# Editing a minibinder against a Curtobacterium RNA ligase superfamily protein

The target is a 2'-5' RNA ligase superfamily protein from Curtobacterium sp. 9128, and the binder is a helical miniprotein of 68 residues.

Target sequence: MERLVVVGTPERLPASVDRANWPVHVTVLPNFVVDGPAVAAVTSIVREAAQLQSAFGVDLGPPAMFGPRRDIPVLLAEHPVFHALHGSLSGSVEPLSGFRPDHVEFWGTRYRPHATIVPGAQSAGARQISITNLAVASLAGPQARVLVNCQLAARS

Starting binder: NEEEDAEEAIRFFEKYYKKYKNNPEKFKKKLKEKMKETKSKKVKEFYKMLYDKVSNGKLREWLIEYFQ

Predicted starting complex, target first:
Amino acid sequence: MERLVVVGTPERLPASVDRANWPVHVTVLPNFVVDGPAVAAVTSIVREAAQLQSAFGVDLGPPAMFGPRRDIPVLLAEHPVFHALHGSLSGSVEPLSGFRPDHVEFWGTRYRPHATIVPGAQSAGARQISITNLAVASLAGPQARVLVNCQLAARS
Amino acid sequence: NEEEDAEEAIRFFEKYYKKYKNNPEKFKKKLKEKMKETKSKKVKEFYKMLYDKVSNGKLREWLIEYFQ
Repeated sequence: MERLVVVGTPERLPASVDRANWPVHVTVLPNFVVDGPAVAAVTSIVREAAQLQSAFGVDLGPPAMFGPRRDIPVLLAEHPVFHALHGSLSGSVEPLSGFRPDHVEFWGTRYRPHATIVPGAQSAGARQISITNLAVASLAGPQARVLVNCQLAARS
Repeated sequence: NEEEDAEEAIRFFEKYYKKYKNNPEKFKKKLKEKMKETKSKKVKEFYKMLYDKVSNGKLREWLIEYFQ
């Protein structure tokens, strides 16, 4: 059993990420488990999706209180590409052996793309990031182990 | 008003989290200052929750859940 997450990021992630201090990211597939033999299928699915998706910009906001108790401050990151990626990737990983999402309330039709921390000081106004990479990370402890970084297709 | 509450809480994280994440006593002091300053009951409750997590050694566990 392996716990995984798929994230979109402005740049490649380092091989090991402190789960209490992620670089800026927007989660595309929230935490889920698969059986160990299925991990290679997940990385292949994400790599193929990245080859077909151009890099894109996303406006971060508005601020919102997230979670079932509405007590988690986030910046919403609504963009059609995130919804398309979530729909396509979730459909591809759901049939895999041992698949189970950690939190059904964040999966599928309830998926809401968001960011928790934006790098640098933000003055008044909109925040924007460029998503150029999809990463798959294994969540076996307090460190996430980045299994792949998959650069998105070049911007036109 | 929820948008304003979230914005205030996010700005707190942007400004102080990385600065004090490895210094629980300074983080608690800053949280106490912010609890006195904020006009929002909801944001005050958020700061109090963080203060309690730091005091109980549970901040890292909460952050792992927060960054999901």

The target's site combines a largely nonpolar strand surface, including P63, M65 and P73, with loops carrying A20, N21, R70 and I117. The binder faces it mainly with helices 1 and 4. All structures and outcomes here come from a predictive model, and none has been checked by experiment. Each mutant is compared with the current lead, the best design up to that point.

1. What does E2K+L63F do to the starting design? Predicted affinity falls. In helix 1, the binder's E2 pairs with the target's R70 and both touches M65 and hydrogen bonds to its backbone, whereas lysine finds no lasting partner. In helix 4, phenylalanine meets the target's A20 just as leucine does. The lost charge pair is a plausible cause, though the binder's Y66 also gives up a hydrogen bond.

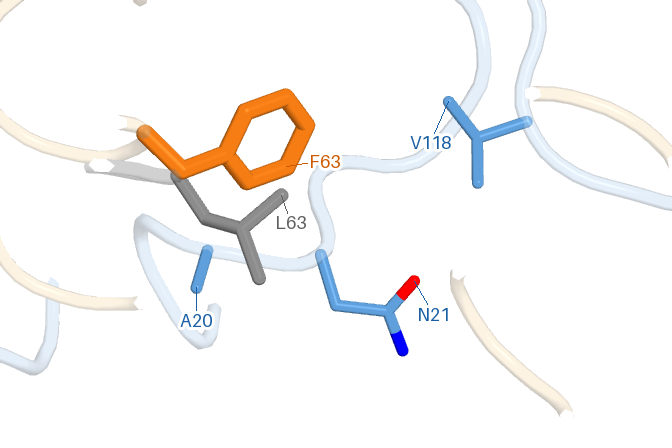
L63F near the target's A20, N21 and V118, with the old side chain in gray, the new one in orange and target residues in blue. In every panel, a dashed line is a polar contact in that particular model; the text counts only contacts that most of the models share.

2. How does E7L+L63M fare? It is predicted to be beneficial and becomes the current lead. Leucine at binder position 7 gives up a salt bridge to the target's R127 but stays against P63, whose nonpolar ring may suit it better than glutamate. Methionine keeps the contact with the target's A20, and the binder's K42 now reaches M65. Neither edit can be credited alone.

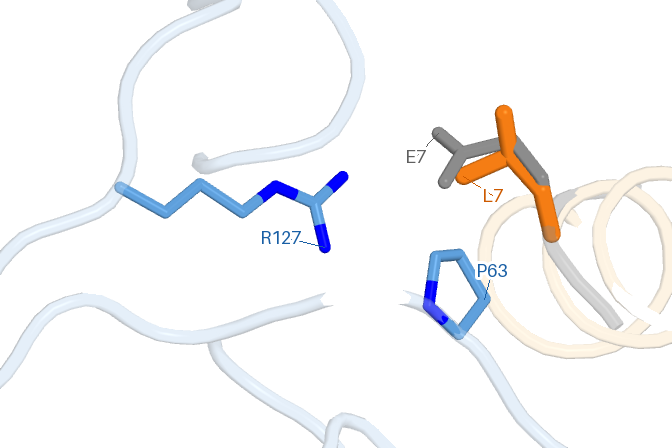
E7L beside the target's P63 and R127.

3. What about R11N+K21D? The pair is predicted to be neutral, so the lead is unchanged. The binder's R11 has no consistent partner, and asparagine only grazes the target's Q122. The binder's K21 just brushes the target's N21, and aspartate loses even that. Both helix 1 positions seem peripheral in this design.

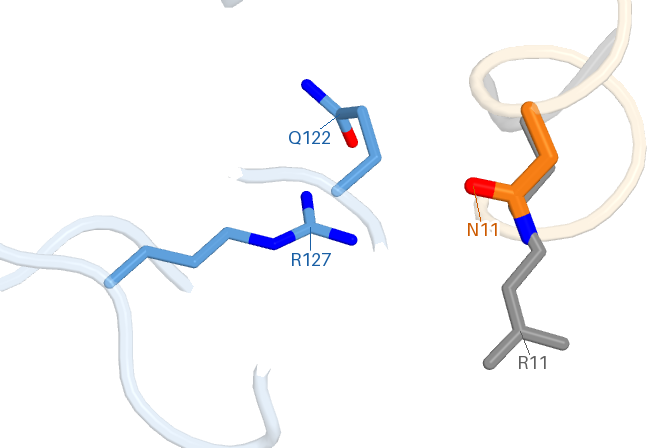
R11N with the target's Q122 and R127.

4. Where does R11Q+F13Y leave things? This mutant is less likely to bind, by the model. Glutamine gains a hydrogen bond to the backbone of the target's Q122, and tyrosine adds P73 to phenylalanine's contact with I117. However, the binder's Y17 and Y66 lose their hydrogen bonds to the backbone of the target's A20 and P73. The added hydroxyl at position 13 may disturb these neighbors.

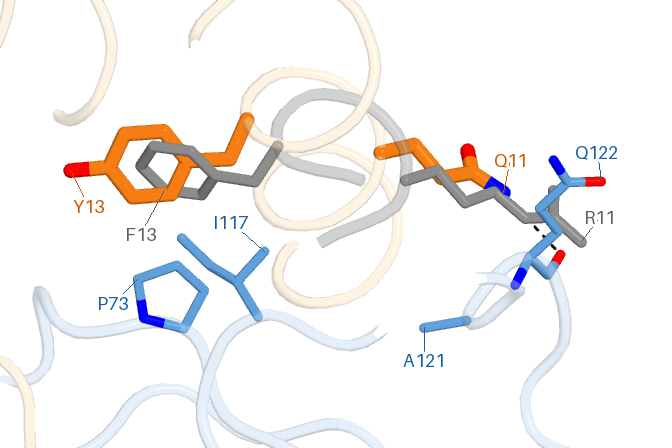
F13Y and R11Q among the target's P73, I117, A121 and Q122.

5. What happens with E2N+K42F? Predicted affinity drops. Both new side chains still touch the target's M65, but polar links disappear. Asparagine lacks glutamate's salt bridge to the target's R70 and its hydrogen bond to M65, while phenylalanine in helix 3 cannot reproduce lysine's hydrogen bond to the R70 backbone. This edge of the site appears to need more than nonpolar contact.

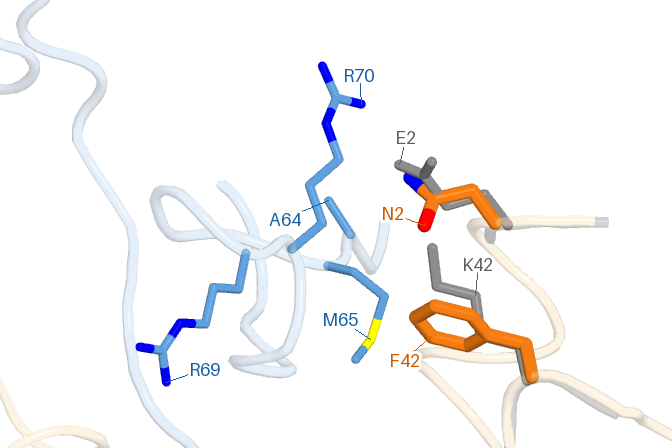
E2N and K42F next to the target's M65, R69 and R70.

6. How does the model judge I64Q+F67I? The combination is predicted to be deleterious. Near the end of helix 4, the binder's F67 lies against the target's A20, N21, W22, T116 and I117. Isoleucine loses all that packing and makes only a backbone hydrogen bond to T116. Glutamine at 64 retains the target's R19 but lets go of A20. Removing a broad aromatic ring probably leaves these loops poorly filled.

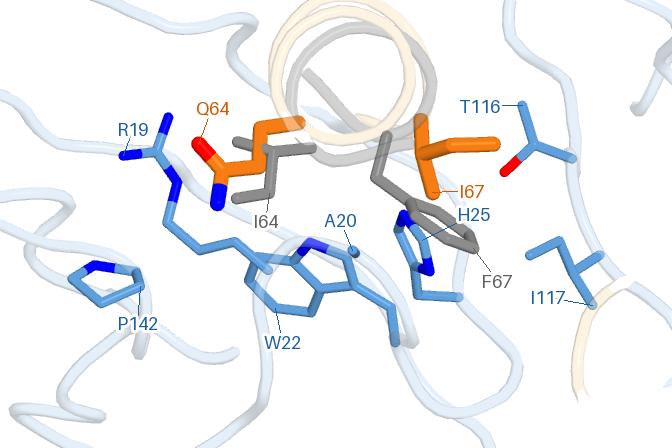
F67I and I64Q with the target's R19, A20, W22, T116 and I117.

7. What follows from E3V+E14D? Predicted affinity declines. Valine rests on the target's P63, which the binder's E3 only skims. The shorter aspartate at 14 trades contact with the target's Q122 for a hydrogen bond to the G120 backbone, and the binder's K42 leaves M65. These small exchanges do not clearly explain the result.

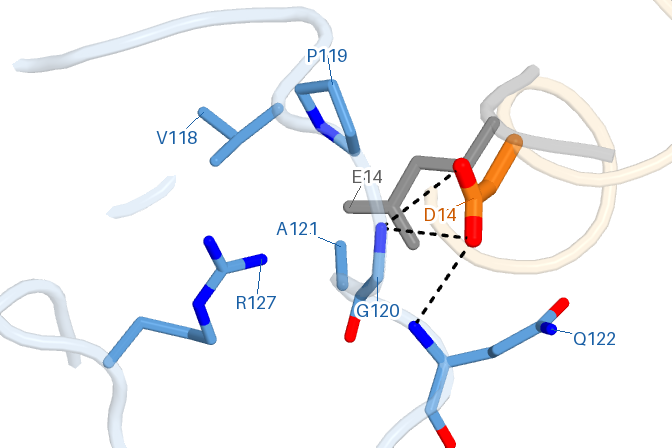
E14D beside the target's P119, G120 and Q122.

8. And F13L+F46L? The mutant is more likely to bind, by the model, and takes over as the current lead. Each leucine preserves the contact of the ring it replaces, position 13 with the target's I117 and position 46, in helix 3, with P73. The binder's R11 gains contact with the target's Q122, and E14 with I117 and P119, although E2 loses its hydrogen bond to M65. Slimmer side chains may let helix 1 settle against that loop.

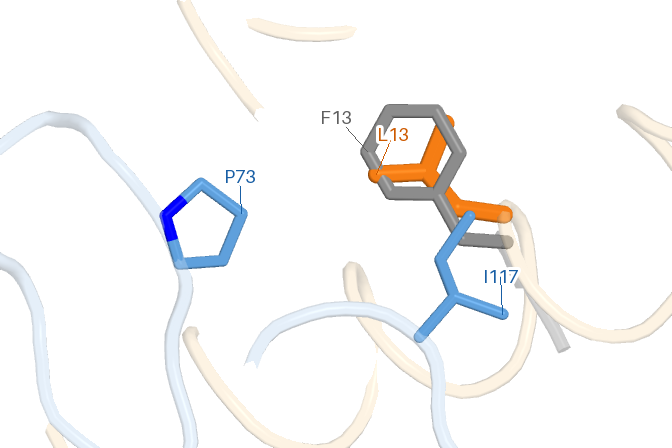
F13L with the target's P73 and I117.

9. What is the effect of A6L+E65Y? Predicted affinity falls steeply. The binder's A6 sits against the target's P63, A64, M65 and P73. Leucine there loses P73, as does the binder's A9, and the salt bridge from E2 to the target's R70 breaks. Tyrosine at binder position 65 gains the target's P68, D71 and I72, where glutamate only grazes H103, yet this does not compensate. A bulky residue at 6 may prop helix 1 away from the strands.

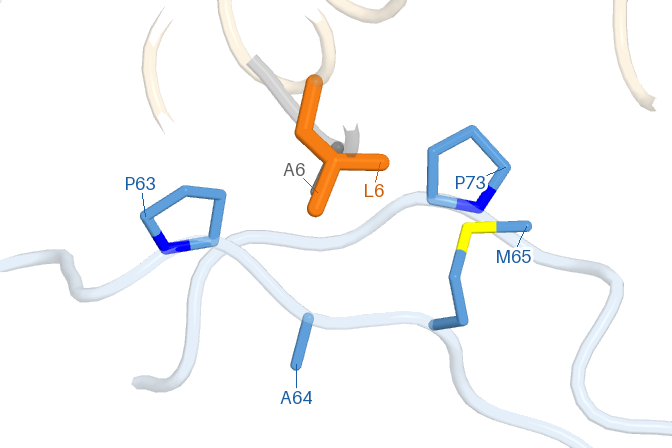
A6L against the target's P63, A64, M65 and P73.

10. How does A6M+L13V turn out? It is predicted to be strongly deleterious. Methionine repeats leucine's pattern: binder positions 6 and 9 lose the target's P73, and E2 loses its salt bridge to R70. Valine at 13, meanwhile, no longer reaches the target's I117. The same losses in two different mutants support the idea that position 6 has little spare room.

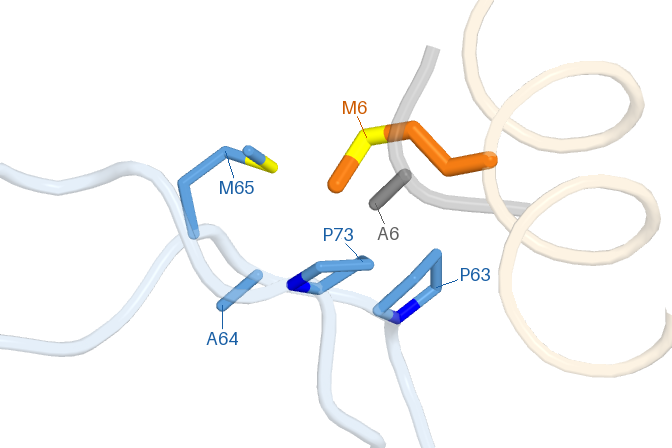
A6M facing the target's P63, A64, M65 and P73.

11. What does Y17N+I64L bring? This mutant is much less likely to bind, by the model. The binder's Y17 hydrogen bonds to the backbone of the target's A20, while the shorter asparagine holds nothing steadily, and the binder's E14 comes away from I117 and P119. Leucine at 64 keeps the target's R19 and A20 and adds a backbone hydrogen bond to R19. That points to position 17 as the likelier source of the loss.

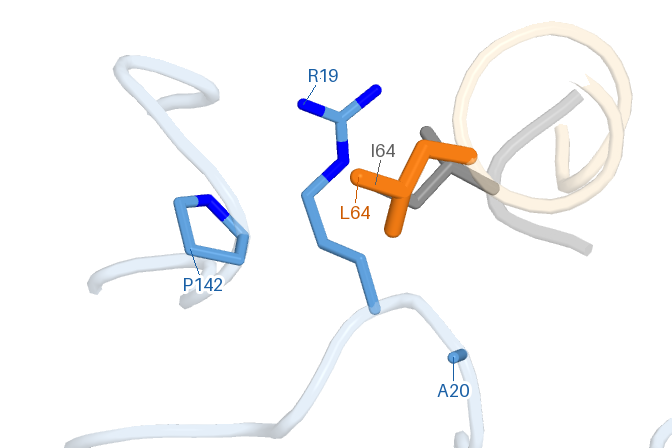
I64L alongside the target's R19, A20 and P142.

12. What comes of E2K+R60H? Predicted affinity goes down. Lysine places a positive charge near the target's R70, turning an attraction into a likely repulsion. In helix 4, histidine keeps contact with the target's A20 and P142, but replaces arginine's salt bridge to D18 with a hydrogen bond and drops the bond to the P142 backbone. Two charge pairs vanish together, so either could matter.

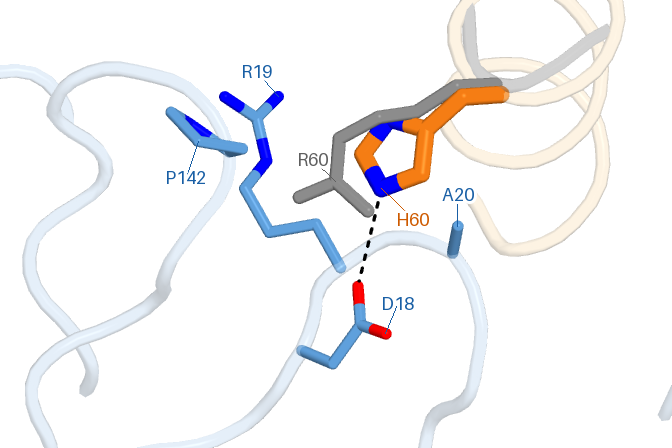
R60H near the target's D18, A20 and P142.

13. What does the model make of I10P+Y66F? Predicted affinity falls sharply, and the binder cannot be placed with confidence, so the new contacts are unknown. In the lead, the binder's I10 covers the target's P73, V74 and L75, while Y66 touches I72, P73, T116 and I117 and hydrogen bonds to the P73 backbone. Proline tends to break helices and phenylalanine lacks tyrosine's hydroxyl, so both edits could undermine this central patch.

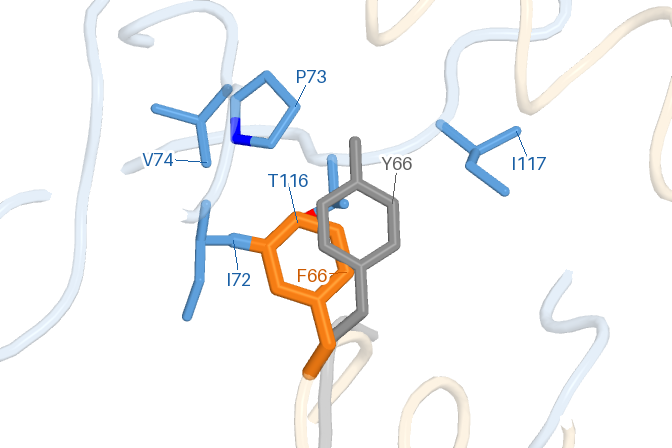
Y66F with the target's I72, P73, T116 and I117.

14. How about E14M+F67W? The pair is predicted to be deleterious. Methionine spreads along the target's I117, V118, P119 and A121 but gives up glutamate's contact with Q122 and hydrogen bond to G120. Tryptophan keeps phenylalanine's contacts and adds a hydrogen bond to the target's T116, while the binder's L13 loses I117. With gains and losses so mixed, the cause is unclear.

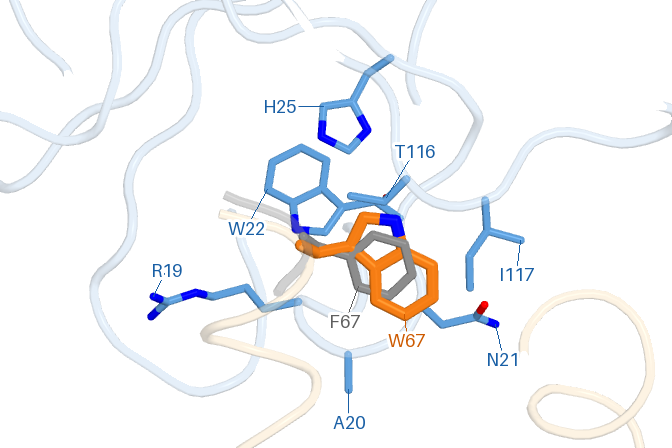
F67W among the target's A20, N21, W22, H25, T116 and I117.

15. What results from E3R+Y17K? By the model, binding becomes far less likely. Arginine at 3 adds the target's P63 to glutamate's contact with P62. Lysine at 17 exchanges the hydrogen bond to the target's A20 for one to the W22 backbone and touches N21 and I117, while the binder's F67 slips off H25. The contacts offer no clear reason for so large a drop.

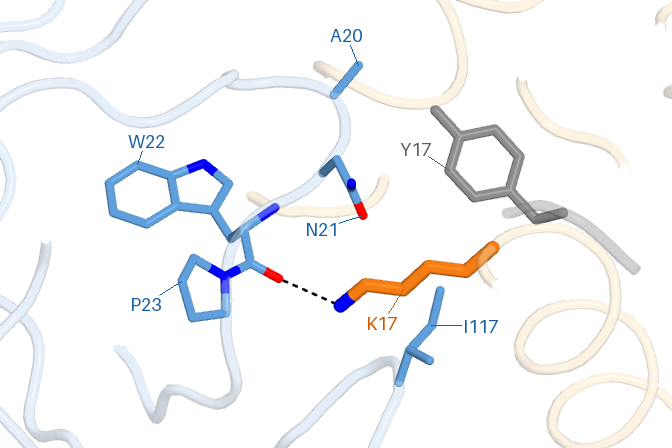
Y17K beside the target's A20, N21, W22 and I117.

16. What does E14Y+Y17R do? Predicted affinity rises, making this the current lead. Tyrosine at 14 keeps only the target's I117 from glutamate's contacts, and arginine at 17 hydrogen bonds to N21 instead of A20. The binder's V43 gains the target's M65, and Y66 adds a backbone hydrogen bond to T116, though L13 leaves I117. The new ring may cover I117 well, and arginine may offer a geometry that asparagine and lysine lack, but neither edit is tested alone.

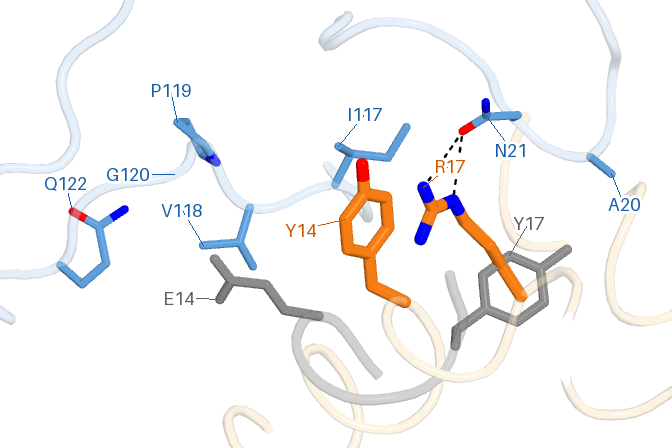
E14Y and Y17R with the target's A20, N21, I117 and P119.

The best design overall carries E7L+L63M+F13L+F46L+E14Y+Y17R. Its predicted affinity is far above that of the start, and its interface is modelled with confidence.

Final binder: NEEEDALEAIRFLYKYRKKYKNNPEKFKKKLKEKMKETKSKKVKELYKMLYDKVSNGKLREWMIEYFQ

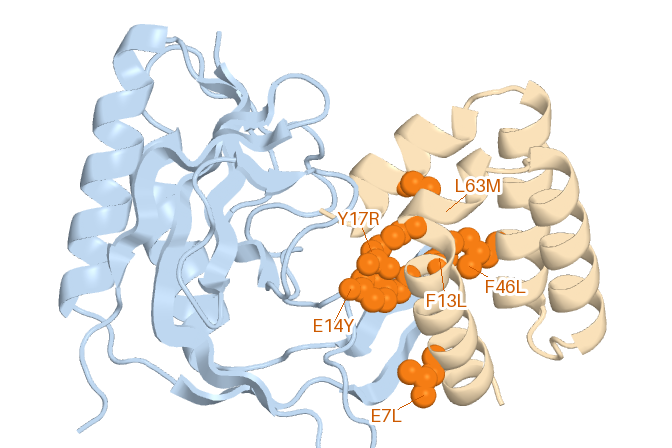
The whole final complex, with the target in pale blue, the binder in pale orange and the side chains that differ from the start as orange spheres.

So what does this target want? Since every edit comes paired with another, the lessons for single positions are inferences. The predictions favor a nonpolar center over the target's strands: a small alanine at binder position 6, leucine at 7 against P63, and A9, I10 and L46 around P73. Tyrosine at 66 suits this patch, supplying both a ring and a hydrogen bond to the target's P73 backbone.

Around that center, they favor glutamate at binder position 2 opposite the target's R70, leucine at 13, and tyrosine at 14 on I117 together with arginine at 17 reaching N21. In the final model the binder's K18 pairs with the target's D18, and its Q68 hydrogen bonds to R19, H25, T27 and N31, though neither position is varied. The binder's R60 and F67 are no longer among the steady contacts there, but mutants replacing them all fare worse in earlier leads.

The predictions argue against bulk at binder position 6, proline within helix 1, loss of the negative charge at 2, and asparagine or lysine at 17. They also caution against choosing an edit just for the contacts it adds, because what shifts elsewhere in the interface can matter as much.